# Fitting a nanobody to a MIP18 family-like protein

A surface that mixes greasy side chains with acidic ones poses a chemical problem: a binder has to cover the nonpolar parts without stripping water from charges it cannot pair. The site studied here, on a MIP18 family-like domain-containing protein from the TACK group, is such a surface. Its loops and helices set proline, phenylalanine and methionine among glutamates and an aspartate.

Target sequence: MGRTLVTVEAVEKELEKVVDPEIGLPITEMHLVDEINIQDNGDIFIKYHLTAPFCPPIFAEDIGMNIRTLTSKLEGVKNVTVILHGHALANEINQRVNPGYTPPPAQTASLAQPKV

Starting nanobody (VHH) sequence: EVQLVESGGGVVQPGGSLRLSCAASGFTIDRNVMYWYRQAAGIERELIASIASPEYINYVDSVKGRFTISRDNSENTMYLQMNSLRAEDTGLYYCAKIEYEIIDGVRLFSASRYWGQGTLVTVSS

Predicted complex (target, then binder):
Amino acid sequence: MGRTLVTVEAVEKELEKVVDPEIGLPITEMHLVDEINIQDNGDIFIKYHLTAPFCPPIFAEDIGMNIRTLTSKLEGVKNVTVILHGHALANEINQRVNPGYTPPPAQTASLAQPKV
Amino acid sequence: EVQLVESGGGVVQPGGSLRLSCAASGFTIDRNVMYWYRQAAGIERELIASIASPEYINYVDSVKGRFTISRDNSENTMYLQMNSLRAEDTGLYYCAKIEYEIIDGVRLFSASRYWGQGTLVTVSS
């Protein structure tokens, strides 16, 4: 009864609109999306990486913001957390993309949630 | 409004050199990813080079070592230095900028481009 209406297919369709500005292709076509996790309550976790760890931080942030903005508009979505990994400034970017984000302690990165 | 104007194309013999320019207006090239594409007759446009910053430049294999992309932020102009030109480099050369919208303070990029009109490069023996 608490199951959200949002589906992986709907999320993937929105992610097809997210473009890597360096290459100019959808991040899905570039295989940059590593995880899509949809909770029954409508919380969504999305993990992504970039083609190079030295991608300018502003463009890396832009991609994360695009993911969060587009997927947050889907019906049945409660909260979206978007995690960049493999980038030198990943923690700083993740704080800017996810309001209230607290970087996890070492060994427990997948538990982070935005503060209200 | 965004405008891109290419120049510097012409006719050159194989092994020769050309420098293309892309003058930009309506935005600053400093904070944007800029692209060079080329289009040979009967073929789709192909990406050949991109520049996001002086440290973040990409080329396709067919032009590496022969072409150099750069930009001059004070003149808001991007360049493509083309050396060791070959017959297969013949085509219409376009500069391009990725399109985006501002929604809630966020840049939402699209796969669409703002395009210039192109400048013709002919490499003939």

Residues are numbered sequentially along each chain, not by an antibody scheme. Every structure and binding effect described here is computed rather than measured.

In the starting model, the binder's V33, I98 and F109 gather around target P21, whose backbone forms a hydrogen bond with binder Y35. Binder V33 and A52 meet target F59. CDR3 follows a target helix, where binder R107 forms a salt bridge with target D62. Each design is made from, and compared with, the best one so far, called the current lead.

## Design 1: Y35D

The binder is altered by Y35D in CDR1, and its predicted grip on the target loosens. The tyrosine reaches the backbone of target P21 with a hydrogen bond, whereas the aspartate variant cannot be placed reliably. A short, charged side chain probably replaces neither the reach nor the bulk of the ring. The starting design remains the current lead.

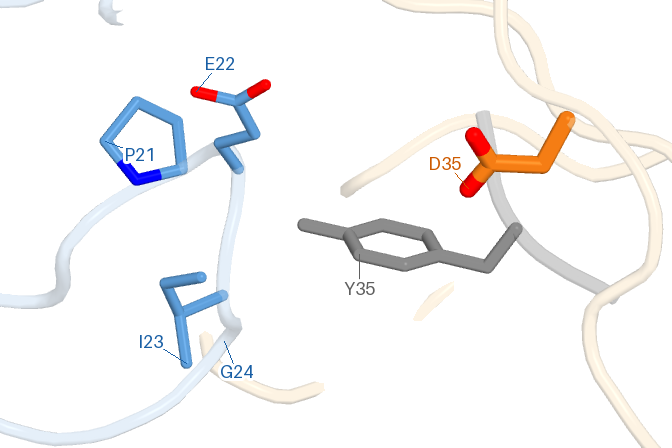
Y35D, with the old side chain in gray, the new one in orange, and target P21, E22, I23 and G24 in blue. The close-ups each come from a single predicted structure, whose polar contacts are dashed; a bond that most other predictions lack is treated as absent in the text.

## Design 2: Y35R

Modelling suggests that Y35R weakens binding relative to the current lead. No dependable pose emerges to show what replaces the hydrogen bond to target P21. Arginine is long and can donate hydrogen bonds, so those properties alone seem insufficient to stand in for tyrosine. Y35 stays.

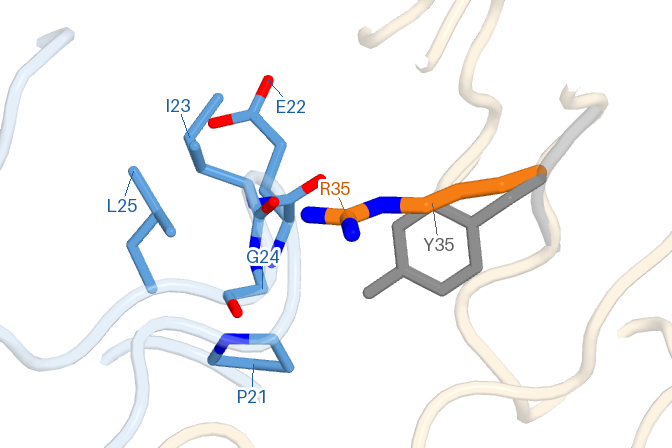
Y35R laid onto the earlier design's pose, beside target residues P21 through L25.

## Design 3: V33Y and S110R

With V33Y in CDR1 and S110R in CDR3 introduced, predicted affinity rises. Binder Y33 keeps the valine's contacts with target P21 and F59, extends to target I58, and forms a hydrogen bond with target D62. Binder Y56 also gains contact with target I58. Position 110 only grazes target V19, whether it holds serine or arginine.

Tyrosine suits a mixed surface, since its ring can cover nonpolar groups while its hydroxyl pairs with a carboxylate. That offers a plausible explanation, although the two swaps are not tested separately. Both enter the current lead.

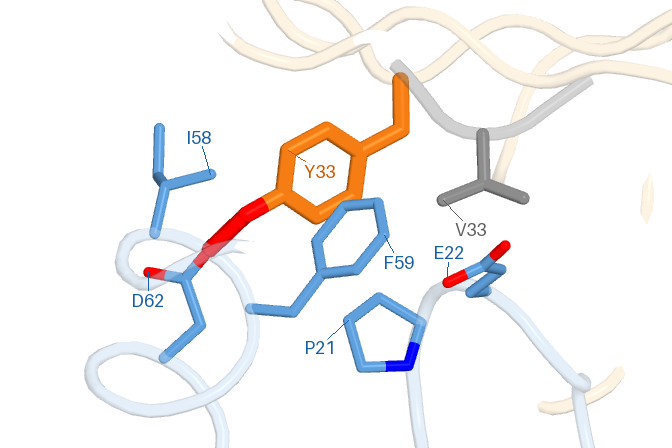
V33Y among target P21, E22, I58, F59 and D62.

## Design 4: I98L and V106Y

For the CDR3 swaps I98L and V106Y, the computed result is a gain in binding over the current lead. Binder L98 retains contact with target P21 and adds target F59. Where the valine at 106 meets only target M65, the tyrosine spreads across target E61, D62 and M65.

The pose shifts too. Binder Y37 forms a hydrogen bond to the backbone of target E22, while binder R107 gains contact with target F59 and a backbone hydrogen bond to target D62. In exchange, binder Y33 loses its contact with target P21 and its bond to target D62, and binder Y35 loses its bond to target P21. Broader coverage of the helix may outweigh these losses, but neither swap can be credited alone. Both are carried forward.

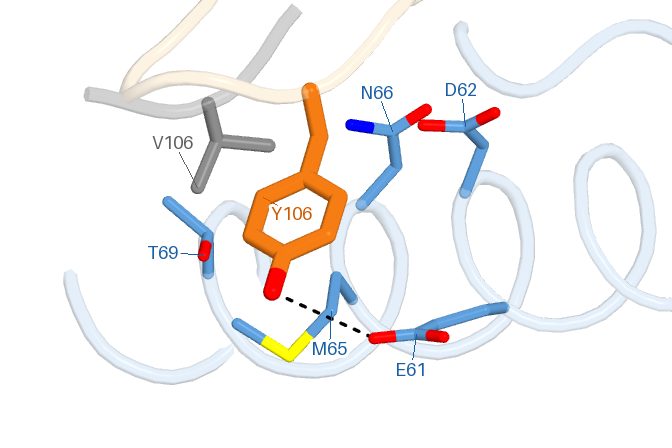
V106Y beside target E61, D62, M65, N66 and T69.

## Design 5: F109L

Altering the binder by F109L greatly loosens its predicted grip. In the current lead, F109 nestles among target P21, F59, D62 and I63, bridging a loop and a helix. The leucine variant has no trustworthy placement. Since leucine is also hydrophobic, the size and flat shape of the phenyl ring probably matter here. F109 is retained.

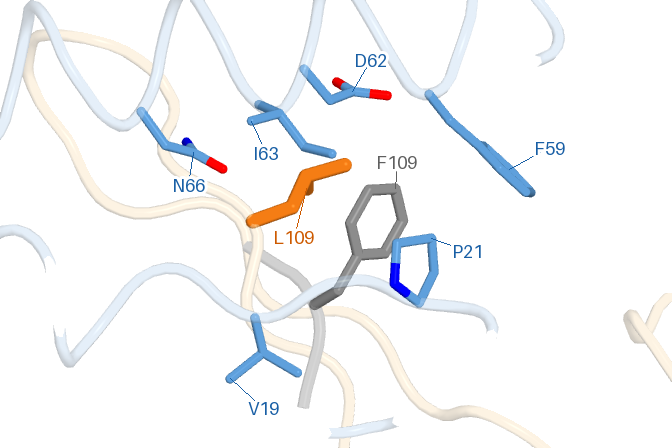
F109L laid onto the earlier design's pose, with target V19, P21, F59, D62, I63 and N66.

## Design 6: S53T and Y106I

The model suggests that S53T in CDR2, together with Y106I, weakens binding sharply. Binder S53 has no consistent contact with the target, while Y106 lies across target E61, D62 and M65. The variant's pose is too uncertain to interpret. Losing the ring is a reasonable suspect, but the threonine could also disturb its own loop. Neither swap is kept.

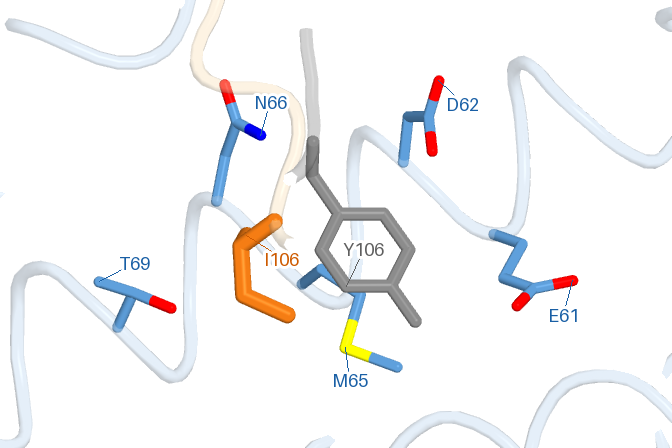
Y106I with target E61, D62, M65, N66 and T69.

## Design 7: R107F

With R107F introduced, expected affinity falls steeply. Binder R107 rests against target F59 and D62, holding the latter through both a salt bridge and a backbone hydrogen bond. The phenylalanine variant finds no convincing pose. A ring offers nonpolar surface but cannot balance the aspartate's charge, which may account for the loss. The current lead keeps R107.

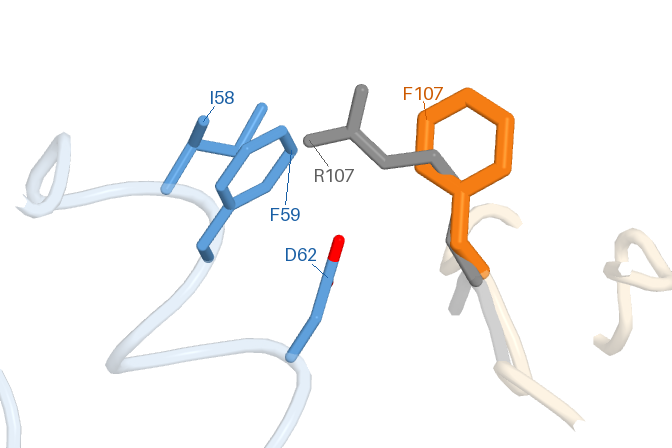
R107F near target I58, F59 and D62.

## Design 8: Y35I

For Y35I, the predicted result is a large loss of binding. In the current lead, Y35 only brushes target P21, E22 and F59, and the isoleucine makes no lasting contact. Elsewhere, binder A111 loses target G24, binder L108 gains target V18, and binder R107 adds a backbone hydrogen bond to target N66.

These contacts do not explain so large a drop. One possibility, consistent with the aspartate and arginine results, is that the tyrosine supports the shape of the binder's own binding face. The swap is dropped.

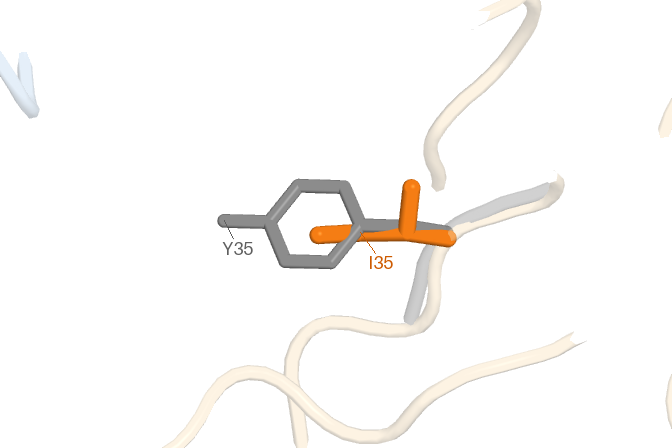
Y35I with the old binder laid onto the new pose and no target residue close enough to be drawn.

## Design 9: Y106I and R110S

The binder receives Y106I and R110S, and its modelled hold becomes much weaker. Isoleucine at 106 touches target M65 but gives up target E61 and D62. Position 110, back to its original serine, still just skims target V19.

As the pose shifts, binder Y37 loses its hydrogen bond to target E22, and binder L98 and R107 leave target F59. Binder R107 and F109 gain backbone hydrogen bonds to target N66, apparently without making up the difference. Reduced coverage of the helix is a plausible cause, though removing the charge at 110 may contribute. The current lead is unchanged.

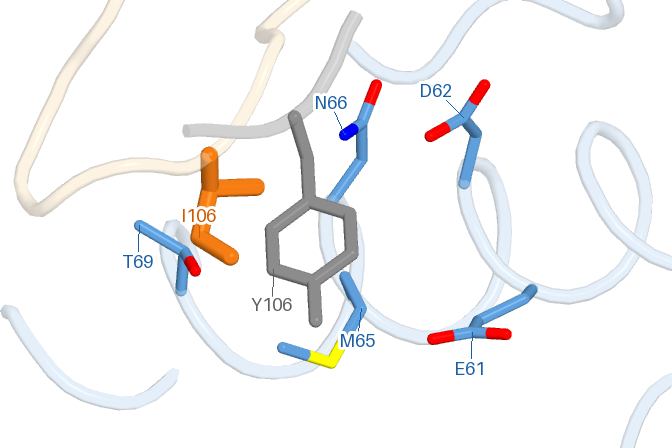
Y106I alongside target E61, D62, M65, N66 and T69.

## Design 10: Y33V and Y106I

Modelling indicates that Y33V with Y106I binds far more weakly than the current lead. The pair removes one ring from target F59 and another from target E61, D62 and M65, and no reliable pose results. Every design containing Y106I fares badly, which points toward a need for tyrosine at 106, but each includes a second swap. Both tyrosines stay.

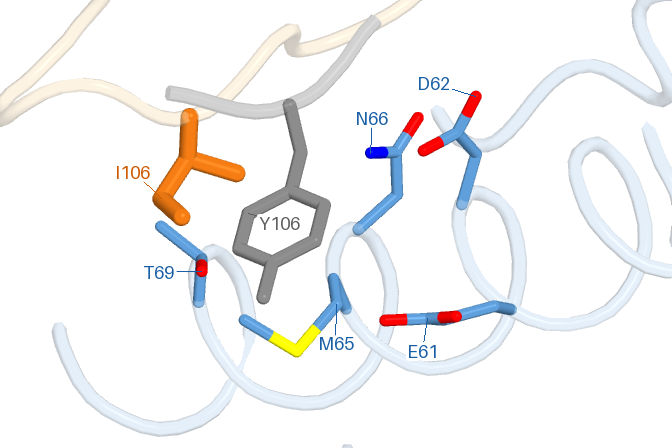
Y106I shown with target E61, D62, M65, N66 and T69.

## Design 11: L108T

Once L108T is introduced, computed affinity drops heavily. Binder L108 leans on target N66, and the threonine variant cannot be positioned with confidence. That modest contact hardly explains the size of the effect. Threonine is shorter, more polar and branched next to the backbone, so it may unsettle the stretch of CDR3 that presents R107 and F109. L108 is kept.

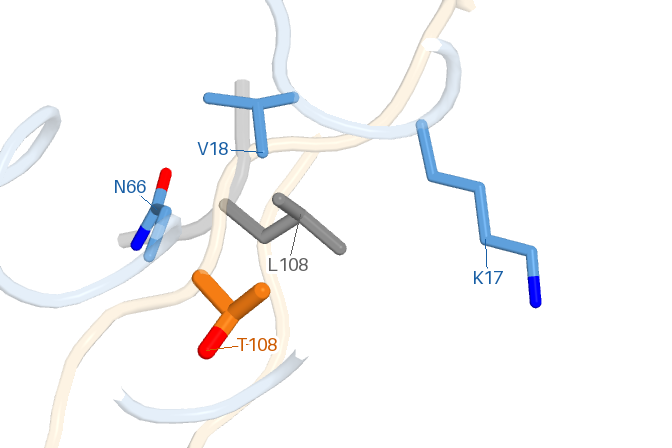
L108T near target K17, V18 and N66.

## Design 12: R107V

For R107V, the prediction is a large loss of binding relative to the current lead. Valine lacks both the arginine's long reach along target F59 and its charge for target D62, and the variant's placement is uncertain. With both a large and a small nonpolar replacement faring poorly, the salt bridge looks important. Arginine stays.

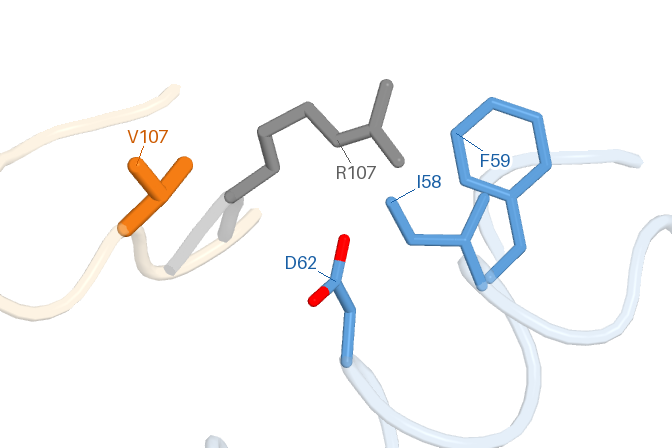
R107V beside target I58, F59 and D62.

## Design 13: Y106H and L108D

Changing the binder by Y106H and L108D greatly slackens its predicted grip. No credible pose shows whether the contacts of Y106 with target E61, D62 and M65, or of L108 with target N66, survive. Histidine offers a smaller, more polar ring, and aspartate brings negative charge toward an already acidic helix. Either could be responsible, and neither is carried forward.

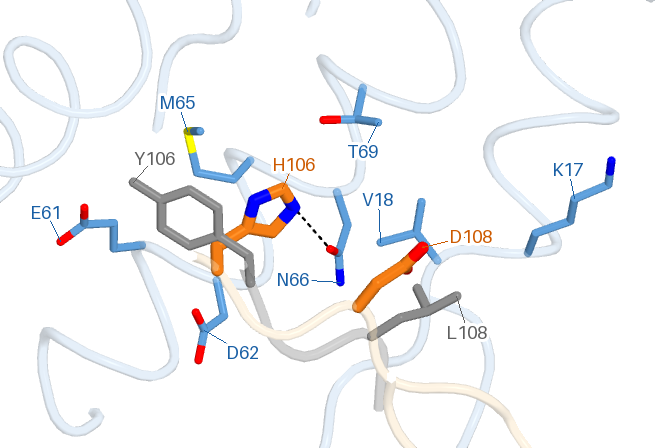
Y106H and L108D with target K17, V18, E61, D62, M65, N66 and T69.

## Design 14: I103L

The modelled complex suggests that I103L in CDR3 tightens binding. The isoleucine has no steady partner on the target, whereas the leucine settles against target T69 and L70. These side chains are isomers, so moving the branch farther from the backbone probably lets the same nonpolar bulk fit the helix better.

The pose shifts as well. Binder Y33 gains contact with target P21 and E22, and binder Y35 recovers its hydrogen bond to the backbone of target P21. Meanwhile, binder Y37 and L47 give up their respective hydrogen bond and packing with target E22, and binder L98 leaves target F59. This design becomes the current lead.

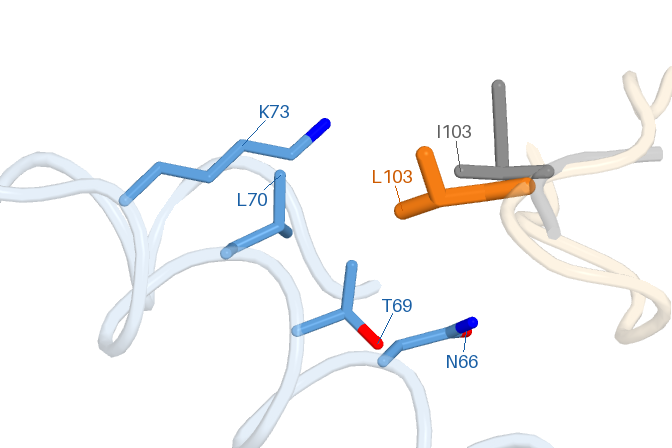
I103L with target N66, T69, L70 and K73.

## Design 15: A52S

With A52S introduced in CDR2, predicted affinity falls. Alanine and serine both sit against target F59, so no lost contact accounts for the change. A likely cost is that the hydroxyl sheds water beside a nonpolar ring without gaining a good hydrogen bond partner. A52 is retained.

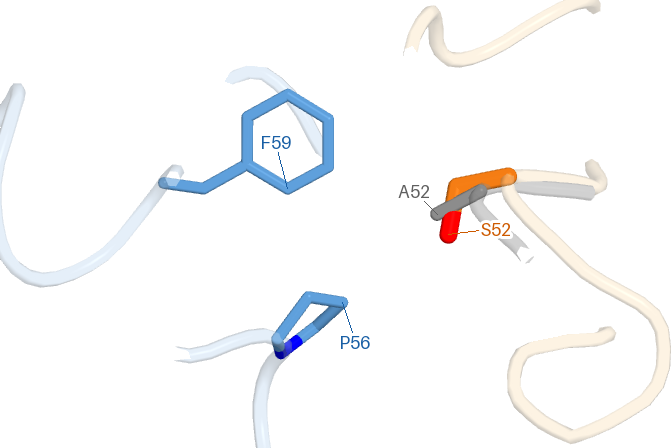
A52S next to target P56 and F59.

## Design 16: L108Q and F109W

For L108Q with F109W, the computed result is much weaker binding. In the current lead, L108 meets target N66 and F109 fits against target V19, P21 and F59, but the variant yields no dependable arrangement. Tryptophan may be too large for that space, or glutamine too polar to replace leucine. The pair cannot separate these explanations, and both swaps are discarded.

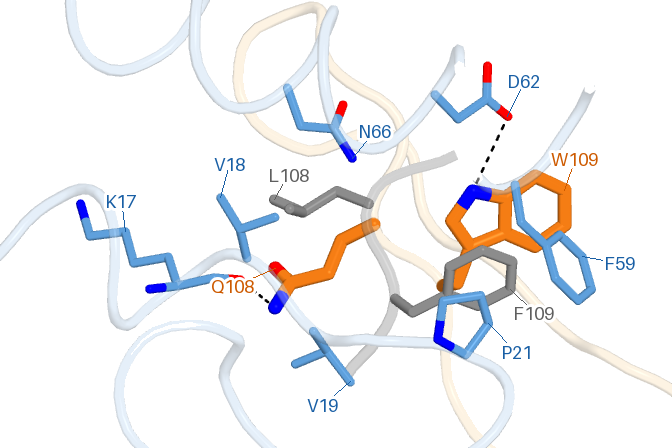
F109W and L108Q among target K17, V18, V19, P21, F59, D62 and N66.

## What this target wants from a binder

The best design overall is design 14, carrying V33Y, I98L, I103L, V106Y and S110R. It is predicted to bind far better than the starting nanobody, with moderate confidence in its modelled interface.

Final sequence: EVQLVESGGGVVQPGGSLRLSCAASGFTIDRNYMYWYRQAAGIERELIASIASPEYINYVDSVKGRFTISRDNSENTMYLQMNSLRAEDTGLYYCAKLEYEILDGYRLFRASRYWGQGTLVTVSS

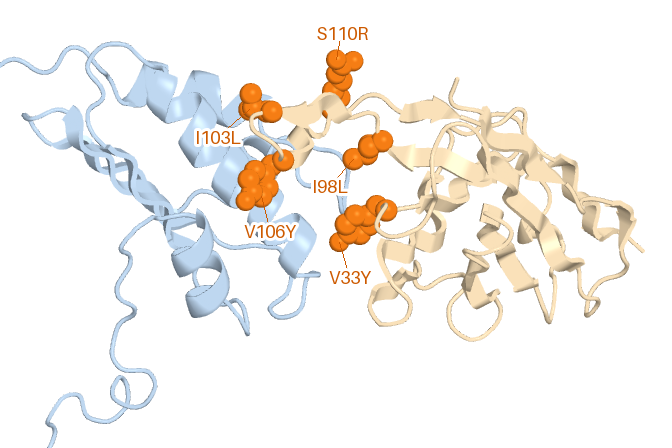
The whole final complex, with the target in pale blue, the binder in pale orange, and side chains that differ from the start as orange spheres.

Around target P21 and F59, the predictions favor aromatic and nonpolar binder residues: tyrosine at 35, phenylalanine at 109 and a small alanine at 52. Along the target helix, they favor arginine at 107 to pair with target D62, leucine at 108 beside target N66, and leucine at 103 to reach target T69 and L70. Binder Y33, L98 and Y106 extend this coverage, with the tyrosines combining broad rings and polar tips near acidic residues, although their support comes only from paired swaps. The contribution of binder R110 remains unresolved.

The predictions disfavor charged or aliphatic replacements for binder Y35, nonpolar replacements for R107, and polar side chains at 52 or 108. They also argue against treating hydrophobic residues as interchangeable: leucine is favored over isoleucine at 103, but is a poor substitute for the phenyl ring at 109.